The target is a PEP-utilising enzyme mobile domain-containing protein from Mycobacteriales, possibly one domain of a longer chain. In enzymes of this family, the mobile domain typically carries a phosphate group on a histidine between separate active sites.

Target sequence: MTETWTPAGTGAFVSGTEPVEGTVVEIKTTEDVLPLFDDCPSDLIVLLHTSGGTILSPLFSDIKGVISTVGGKGSHVAILSREFGIPCVMGAELSDEALNGRHVRIETDGSVRVAG

The binder is an antibody Fv, a heavy-chain and a light-chain variable domain, each numbered sequentially as shown.

Starting binder: VH: QVQLVQSGAEVKKPGSSVKVSCKASGGTLSNYWISWVRQAPGQGLEWMGGIIPIIGFTNYAQKFQGRVTITADESTSTAYMELSSLRSEDTAVYYCARAEVEENFDLAGMDVWGQGTLVTVSS VL: AIRMTQSPSSVSASVGDRVTITCRASQGVYKFLAWYQQKPGRAPKLLISTASNLESGVPSRFSGGGSGRGFTLTISSLQLEDFATYYCQQYLIFPFTFGQGTKVEIK

Structure prediction before any mutation:
């Protein structure tokens, strides 16, 4: 069996020291966050379209990684990610491929790959 | 223009519970962050926890986890804080305070405060 | 939890004095730092958010500075109505935490 990874995007790697894999949950509204407090997957990678993070902060002790399509190293999300030692990609330019529910890998060069 | 009006002072016995209300007048609480902050006589401010009523998101300070329950009633624009298993050191003024929830999921500073509710715990 | 430590605990000052209050965080809080004023028997009042942004209606003699772990609140020319207790608060991460307060008293 070959491991197959397709490029899904790239951004600025602003937190973490090692690659991480996990299942993406896309958060578009504050309502999307609530189910995760009840049942946080052990391999959760959060995909955001915002740079703030206060409401998300309770998740940071449990998540594997963060991808945001906006912001940079000074964003609240990036600051929180560094405090918790979590791999974080900011300002990600993602492919047209829907990533929600997909298994992805964040590389330390800021590339994001999706499994086959 | 929005005001937070809290319920009146209470005297409680040790081991009992208290439920303090915080009603918005001239506005809503539904899509705001509502904190509860207490202040023992002559002491500083202590954050207890909070809620975003419309989605039911809550967070509690570890010190109060298991004893505090924060809820809201959207139909009456009222938030509640219930503290159980009361002790004499729970004697304090209890404040509610409102902060905007920003579009980017950050919270603003707490710019609207209730008048406070004195809870006295004595035998 | 992030501990917030204020200094001094109290200051005795006269009208017209410049007063500076320091707040230090046990961890970096970037600029998620607020300052509150509280008069006896009254609820706290938000003066400054994001370390340096004056809230609407707050006099320009108040200013905030700092970032990361060290912050200041400055009153450039103290007025009678400024005798109160001042609190810093971090709101970067739950649980939110306050400094222990600084009481500004009439000399």

The site combines two helical stretches, one around target Thr30 and Glu31 and one running from His76 to Phe84, with the segment from Gly52 to Pro58 between them. It is largely apolar, with Ile55, Pro58, Ile79, Leu80 and Phe84 exposed to the binder, but it also offers polar groups at Thr54, His76 and Glu83. In the starting model, heavy-chain Ile52, Ile55 and Phe57 cover the first helix and Ile55, while heavy-chain Asn104, Phe105, Asp106 and Leu107 reach the central segment. The light chain covers the second helix and the Thr54 to Pro58 region.

Every structure and every verdict below is a prediction model's opinion of the interface, not a laboratory measurement, and whether any of these designs really binds is unknown. Each variant is compared with the template, the best design so far, and replaces it only if it is predicted to do better.

Variant 1: light-chain Phe96 to Gln

The mutation is light-chain phenylalanine 96 to glutamine, in CDR-L3. In the template, Phe96 rests against target Thr54. With glutamine in its place, this binder is predicted to hold the target more loosely, so the template stays as it is. Gln96 makes no lasting contact with the target, and neighboring light-chain Ile93 loses its contact with target Phe84. A plausible reason is that a polar side chain gives up the apolar surface that phenylalanine supplies.

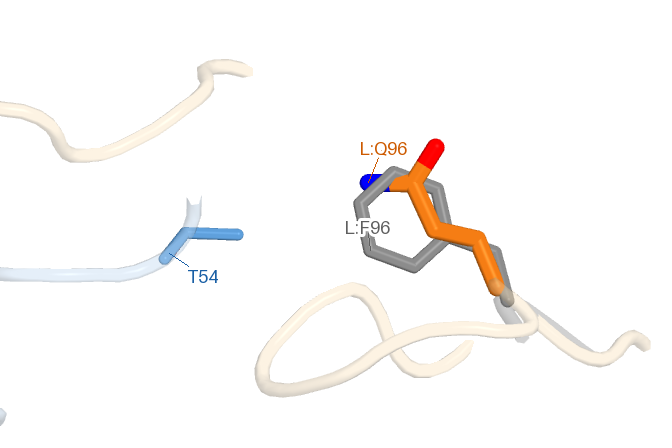
Light-chain Phe96 (gray) changed to Gln (orange), with target Thr54 in blue. Throughout, dashed lines are the polar contacts of just the one model drawn; a bond that most other predictions lack is treated as absent in the text.

Variant 2: light-chain Leu92 to Phe

The next mutation, light-chain leucine 92 to phenylalanine, is also in CDR-L3. Leu92 sits against target His76 and hydrogen-bonds to it through its backbone. Once phenylalanine is introduced, the modelled interaction between binder and target strengthens greatly, and this variant becomes the template. Phe92 keeps the backbone hydrogen bond and the His76 contact, and extends onto target Ile79 and Leu80. The larger aromatic ring probably covers more of the apolar helix than leucine can.

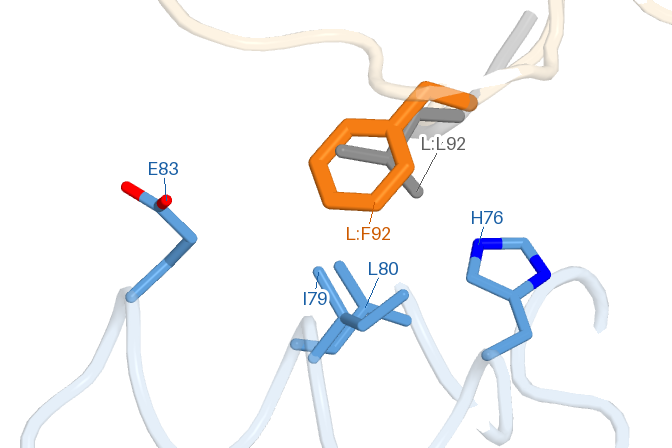
Light-chain Leu92 changed to Phe, near target His76, Ile79, Leu80 and Glu83.

Variant 3: heavy-chain Phe57 to Gln

This variant carries heavy-chain phenylalanine 57 to glutamine, in CDR-H2. In the new template, Phe57 lies among target Leu34, Phe37 and Ile55. The short version for this mutation: likely much worse binding, and the template is kept. Gln57 retains only the Phe37 contact. Light-chain Tyr30 also loses its hydrogen bond to target Glu83. The simplest inference is that a polar side chain is a poor match for three apolar neighbors.

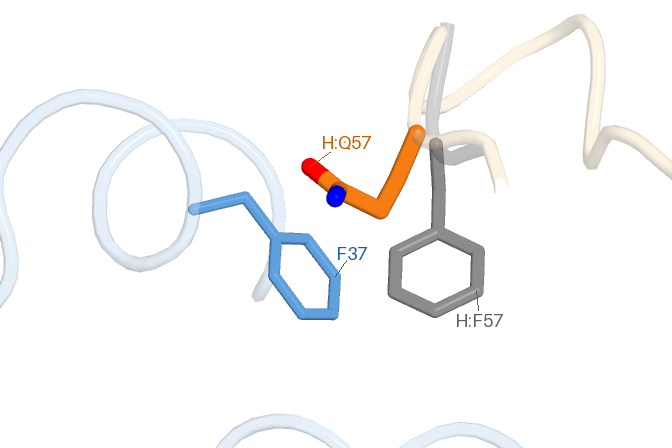
Heavy-chain Phe57 changed to Gln beside target Phe37, with the old binder laid onto the new pose.

Variant 4: light-chain Ile93 to Met

Here light-chain isoleucine 93 becomes methionine. Ile93, in CDR-L3, touches target Ser57, Leu80 and Phe84. When methionine is introduced into the template, binding to the target is predicted to improve, and the variant is carried forward as the new template. Met93 touches the same three residues, so the list of contacts does not explain the gain. Methionine's longer, more flexible side chain may simply fit this apolar patch better.

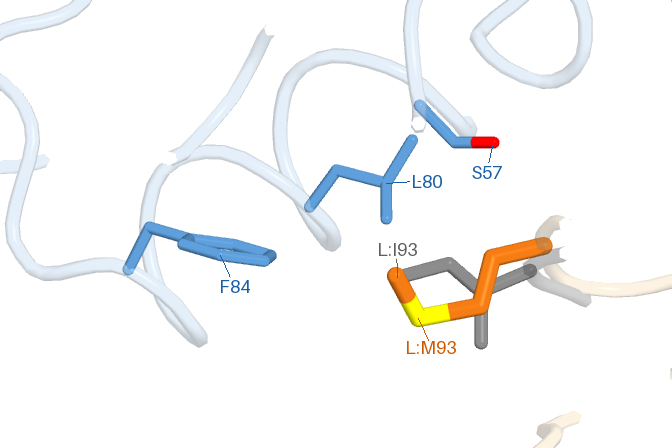
Light-chain Ile93 changed to Met, near target Ser57, Leu80 and Phe84.

Variant 5: heavy-chain Ile55 to Leu with light-chain Phe92 to Asn

Two mutations arrive together: heavy-chain isoleucine 55 to leucine, in CDR-H2, and light-chain phenylalanine 92 to asparagine, in CDR-L3. Ile55 contacts target Thr30, Glu31 and Leu34; Phe92 covers His76, Ile79 and Leu80. With both changes, this binder is expected to bind the target more loosely, and the template is unchanged. Leu55 no longer reaches Leu34. Asn92 keeps its backbone hydrogen bond and adds a side-chain one to His76, but loses Ile79 and Leu80. The lost apolar cover may matter, though the pair cannot be separated.

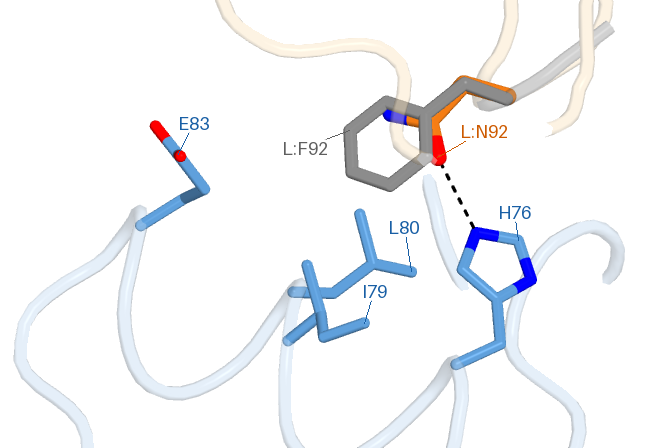
Light-chain Phe92 changed to Asn, near target His76, Ile79, Leu80 and Glu83.

Variant 6: light-chain Tyr91 to Asn

This variant replaces light-chain tyrosine 91, in CDR-L3, with asparagine. Tyr91 is at the fringe of the interface, with only a marginal approach to target Thr54. Once asparagine is introduced, the interaction between binder and target is predicted to persist essentially unaltered, and the template remains in place. Asn91 is just as marginal. The hydrogen bond from light-chain Tyr30 to Glu83 disappears, apparently at little cost. A side chain that contributes so little contact can plausibly be exchanged for a smaller polar one.

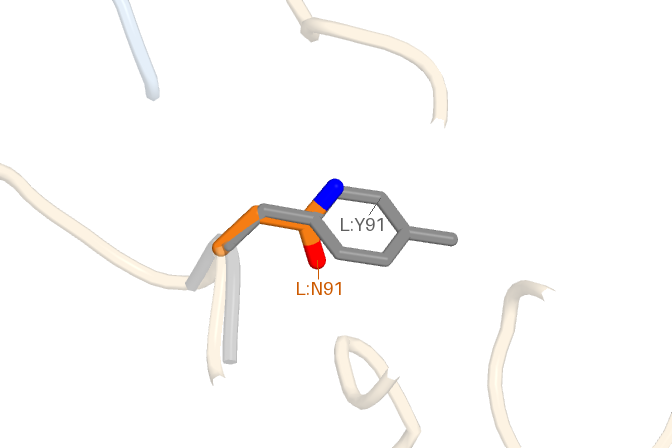
Light-chain Tyr91 changed to Asn, with no target residue close enough to be drawn.

Variant 7: heavy-chain Asp106 to Glu with light-chain Phe94 to Tyr

Two mutations are combined: heavy-chain aspartate 106 to glutamate, in CDR-H3, and light-chain phenylalanine 94 to tyrosine, in CDR-L3. The Asp106 side chain hydrogen-bonds to target Thr54 and His76 and to the backbone of Gly53 and Thr54. Phe94 sits against Thr54 and Pro58, with a backbone hydrogen bond to Ser57. The short version for the pair: likely worse binding, so the template stands. Glu106 loses the bond to the Gly53 backbone, while Tyr94 keeps its predecessor's contacts. The longer acid may fit less neatly, but this variant cannot assign the blame.

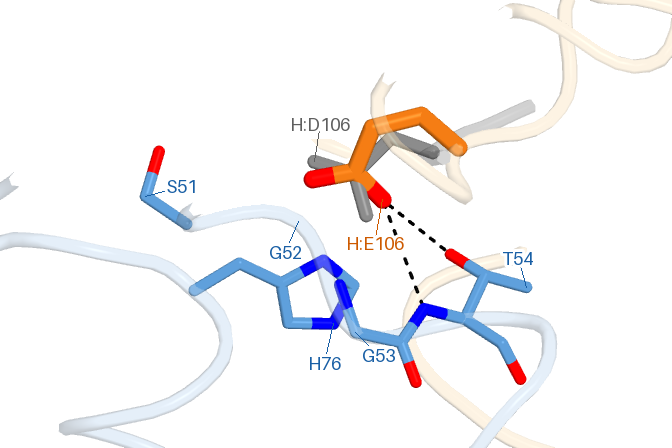
Heavy-chain Asp106 changed to Glu, near target Ser51, Gly52, Gly53, Thr54 and His76.

Variant 8: heavy-chain Asp106 to Tyr

Heavy-chain aspartate 106 is now changed alone, to tyrosine. In the template it forms the hydrogen bonds just described and also touches Gly52 and His76. When tyrosine is introduced, binding to the target is predicted to hold steady, and the template is retained. Tyr106 exchanges the old network for hydrogen bonds to Ser51 and the Gly52 backbone, along with contacts to Gly52 and Gly53. Tyrosine is both polar and aromatic, which may let it replace the lost bonds with a different set.

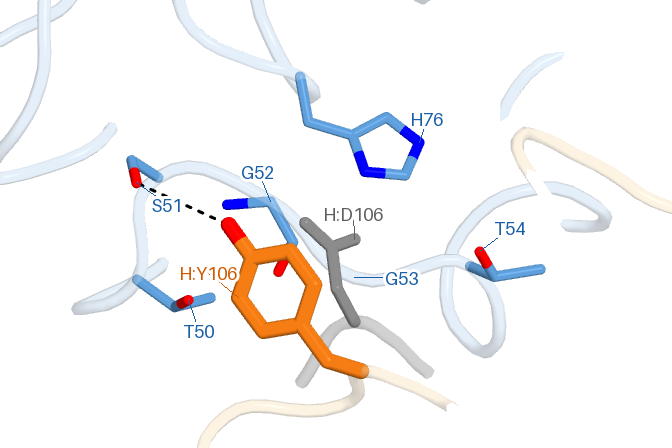
Heavy-chain Asp106 changed to Tyr, near target Thr50, Ser51, Gly52, Gly53, Thr54 and His76.

Variant 9: light-chain Tyr91 to His with light-chain Phe94 to His

Both mutations fall in CDR-L3: light-chain tyrosine 91 to histidine and light-chain phenylalanine 94 to histidine. Tyr91 is marginal, whereas Phe94 contacts Thr54 and Pro58. This double variant is predicted to bind the target more loosely, and the template does not change. His91 is as marginal as tyrosine was. His94 keeps Pro58 and the backbone bond to Ser57 but loses Thr54. Histidine is smaller and more polar than phenylalanine, a possible drawback at 94, though the two effects remain entangled.

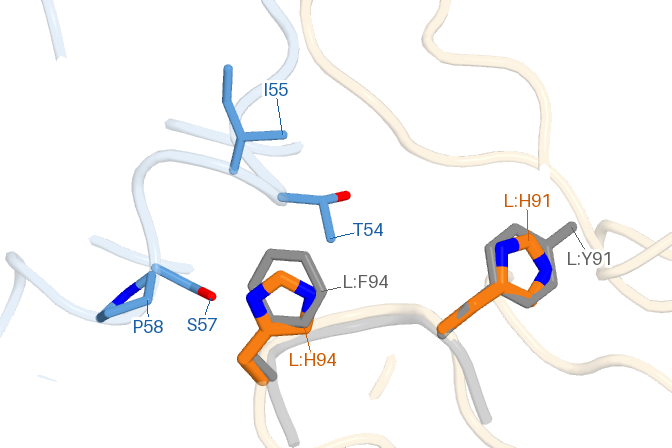
Light-chain Tyr91 and Phe94 both changed to His, near target Thr54, Ile55, Ser57 and Pro58.

Variant 10: light-chain Phe94 to Tyr

Light-chain phenylalanine 94 to tyrosine is now tested by itself. The template's Phe94 lies against target Thr54 and Pro58. Once tyrosine is introduced, the modelled interaction between binder and target weakens, and the template is kept. Tyr94 preserves every direct contact; the only recorded loss is elsewhere, between heavy-chain Ile55 and target Leu34. The contacts therefore explain little, although the added polar hydroxyl may be unwelcome in this setting.

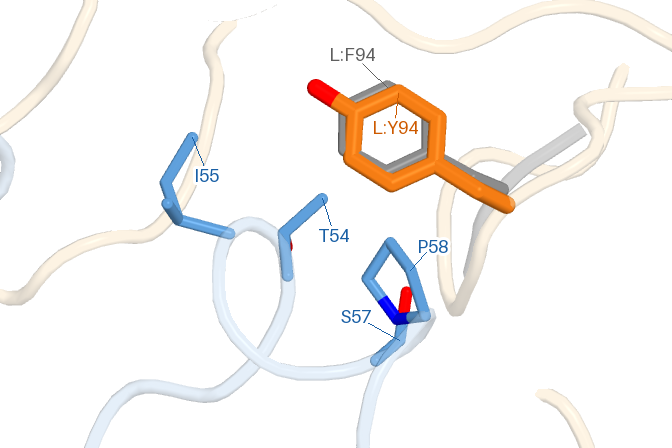
Light-chain Phe94 changed to Tyr, near target Thr54, Ile55, Ser57 and Pro58.

Variant 11: light-chain Phe94 to Glu

The same light-chain phenylalanine 94, with its contacts to Thr54 and Pro58, becomes glutamate. The short version for this mutation: likely much worse binding, with no change to the template. Glu94 keeps the backbone hydrogen bond to Ser57 and the Pro58 contact but leaves Thr54. Heavy-chain Phe57 also loses Ile55, and light-chain Met93 loses Ser57. The likely reason is that a negative charge is poorly suited to a spot beside proline, where an apolar ring had been.

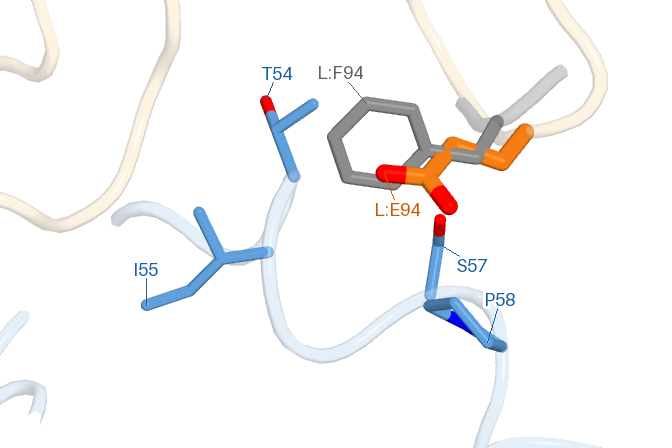
Light-chain Phe94 changed to Glu, near target Thr54, Ile55, Ser57 and Pro58.

Variant 12: light-chain Tyr91 to Gly

Light-chain tyrosine 91, the marginal neighbor of target Thr54, is changed to glycine. When glycine is introduced into the template, binding to the target is predicted to decline sharply, and the template remains. Gly91 has no lasting target contact, but there was little to lose directly. Because asparagine is tolerated here, the missing contact alone is a weak explanation. Glycine's extra backbone flexibility may instead unsettle the loop that holds Phe92, Met93 and Phe94.

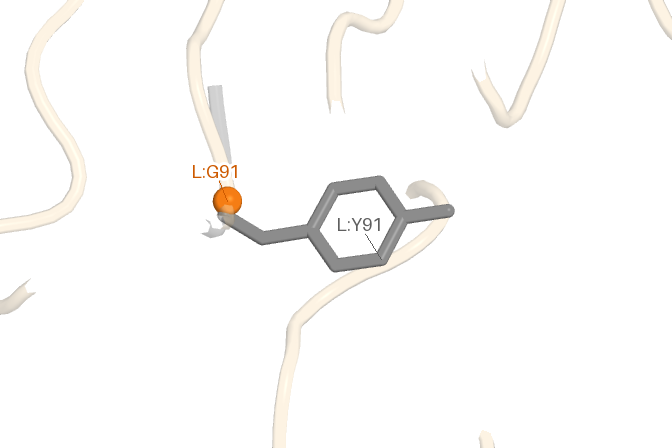
Light-chain Tyr91 changed to Gly, with no target residue close enough to be drawn.

Variant 13: heavy-chain Phe57 to Leu

Attention returns to heavy-chain phenylalanine 57, which touches target Leu34, Phe37 and Ile55. It is now replaced by leucine. This binder is predicted to bind the target about as well as the template, which is therefore retained. Leu57 keeps Leu34 and Phe37, gains Val33 and gives up Ile55. Set beside the glutamine variant, this suggests that the position needs an apolar side chain more than an aromatic one.

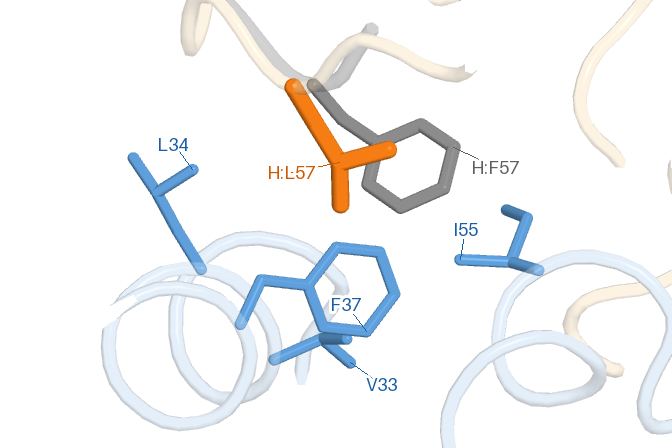
Heavy-chain Phe57 changed to Leu, near target Val33, Leu34, Phe37 and Ile55.

Variant 14: heavy-chain Phe57 to Gln with light-chain Phe92 to Leu

Two mutations are paired: heavy-chain phenylalanine 57 to glutamine and light-chain phenylalanine 92 to leucine. Phe57 touches Leu34, Phe37 and Ile55; Phe92 covers His76, Ile79 and Leu80. Once both are introduced, the modelled interaction weakens greatly, and the template is unchanged. Gln57 holds only Phe37, and Leu92 no longer reaches Leu80. Heavy-chain Asp106 also loses several of its contacts. Shrinking the apolar surface on both chains is a reasonable explanation, and glutamine 57 alone was already predicted to be very damaging.

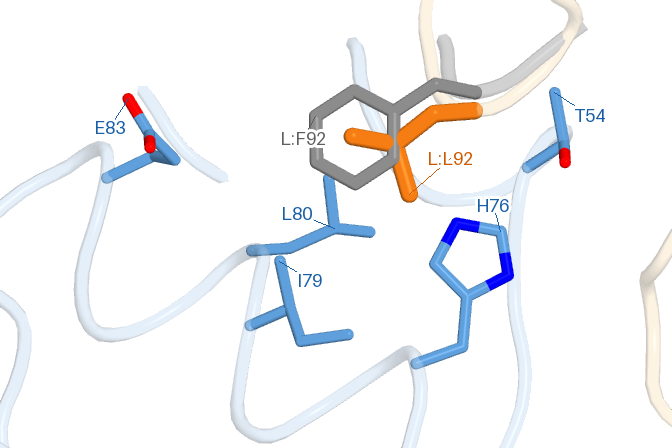
Light-chain Phe92 changed to Leu, near target Thr54, His76, Ile79, Leu80 and Glu83.

Variant 15: light-chain Tyr30 to Met with light-chain Phe94 to Leu

This variant joins light-chain tyrosine 30 to methionine, in CDR-L1, with light-chain phenylalanine 94 to leucine, in CDR-L3. Tyr30 contacts target Ile79 and hydrogen-bonds to Glu83; Phe94 contacts Thr54 and Pro58. The short version for the pair: likely better binding, and it becomes the template. Met30 gives up the Glu83 bond but touches both His76 and Ile79. Leu94 keeps Pro58 and the backbone bond to Ser57. Flexible apolar side chains may suit this surface, but the gain belongs to the pair, not to either mutation alone.

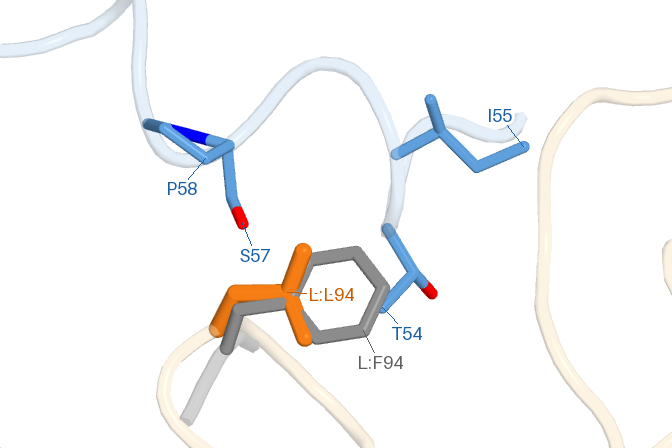
Light-chain Phe94 changed to Leu, near target Thr54, Ile55, Ser57 and Pro58.

Variant 16: light-chain Phe96 to Arg

Light-chain phenylalanine 96, now only grazing target Thr54, is changed to arginine. When arginine is introduced into the template, binding to the target is predicted to decline, and the template is kept. Arg96 makes no lasting contact. Light-chain Phe92 and Leu94 pick up contacts with Thr54, while Met93 loses Leu80. As with glutamine, the likely problem is a polar side chain, here also charged, in place of an apolar ring.

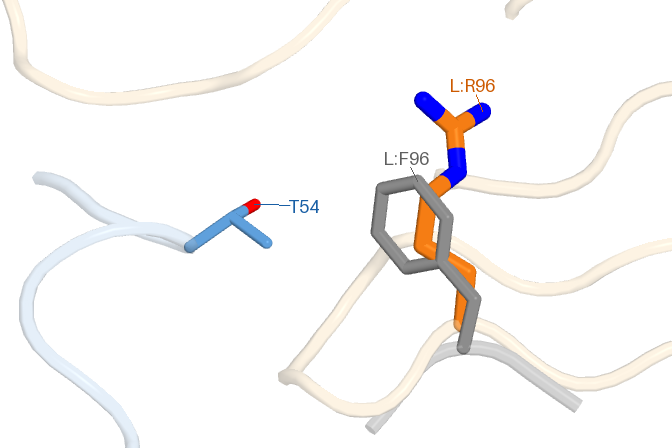
Light-chain Phe96 changed to Arg, near target Thr54.

Variant 17: light-chain Met93 to Val with light-chain Leu94 to Trp

Two neighbors in CDR-L3 change together: light-chain methionine 93 to valine and light-chain leucine 94 to tryptophan. Met93 touches Ser57, Leu80 and Phe84; Leu94 touches Pro58 and hydrogen-bonds to Ser57 through its backbone. This binder is predicted to hold the target far more loosely, so the template stands. Val93 keeps only Leu80. Trp94 gains Thr54 and Ile55 but loses the bond to Ser57. The short valine and the bulky tryptophan may both fit poorly, and their effects cannot be separated.

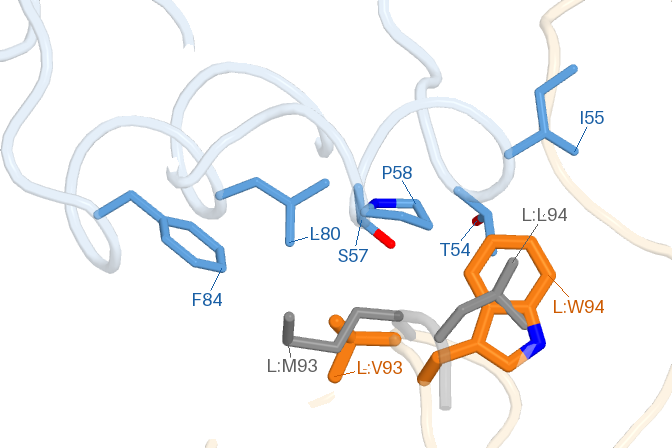
Light-chain Met93 changed to Val and Leu94 to Trp, near target Thr54, Ile55, Ser57, Pro58, Leu80 and Phe84.

The best design

The overall best is the variant 15 template, which differs from the starting binder by four light-chain mutations: tyrosine 30 to methionine, leucine 92 to phenylalanine, isoleucine 93 to methionine and phenylalanine 94 to leucine. It is predicted to bind far better than the start.

Final binder: VH: QVQLVQSGAEVKKPGSSVKVSCKASGGTLSNYWISWVRQAPGQGLEWMGGIIPIIGFTNYAQKFQGRVTITADESTSTAYMELSSLRSEDTAVYYCARAEVEENFDLAGMDVWGQGTLVTVSS VL: AIRMTQSPSSVSASVGDRVTITCRASQGVMKFLAWYQQKPGRAPKLLISTASNLESGVPSRFSGGGSGRGFTLTISSLQLEDFATYYCQQYFMLPFTFGQGTKVEIK

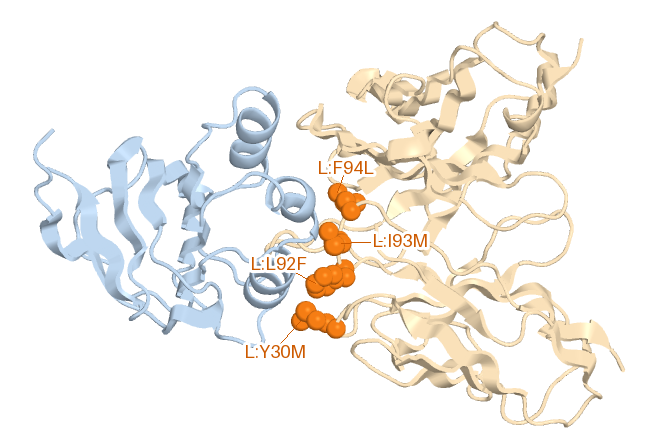
The whole final complex, with the target in pale blue, the binder in pale orange and the side chains that differ from the start as orange spheres.

What this target asks of a binder

The predictions favor an apolar light-chain surface against the target's second helix. Position 92 carries much of it: phenylalanine, reaching His76, Ile79 and Leu80, is strongly preferred to leucine, and asparagine appears only in a weaker pair. At 93, methionine is favored over isoleucine; valine fails only alongside tryptophan 94, so its own effect is uncertain. Methionine 30 and leucine 94 are favored together, with neither credited alone.

Position 94 is demanding. Tyrosine is predicted to be worse than phenylalanine, and glutamate much worse; histidine and tryptophan were seen only in losing pairs. Position 96 favors phenylalanine over glutamine or arginine, despite its slight contact.

On the heavy chain, position 57 needs an apolar side chain: phenylalanine and leucine are predicted to be equivalent, while glutamine is very costly. Position 106 accepts aspartate or tyrosine, each able to hydrogen-bond around Gly52 to Thr54; glutamate was tried only with tyrosine 94, which is predicted to be harmful by itself. Isoleucine 55 has only one alternative on trial, leucine, and that came with asparagine 92, so its preference remains open. Heavy-chain Ile52, Asn104, Phe105 and Leu107 make contacts throughout but were never varied, so their importance is inferred from position alone.

What to avoid, then, is polarity or charge where the binder meets apolar target surface, and glycine at light-chain position 91, where tyrosine and asparagine are predicted to serve equally well. Contacts alone are an imperfect guide: some variants keep nearly all of them and are still predicted to bind differently.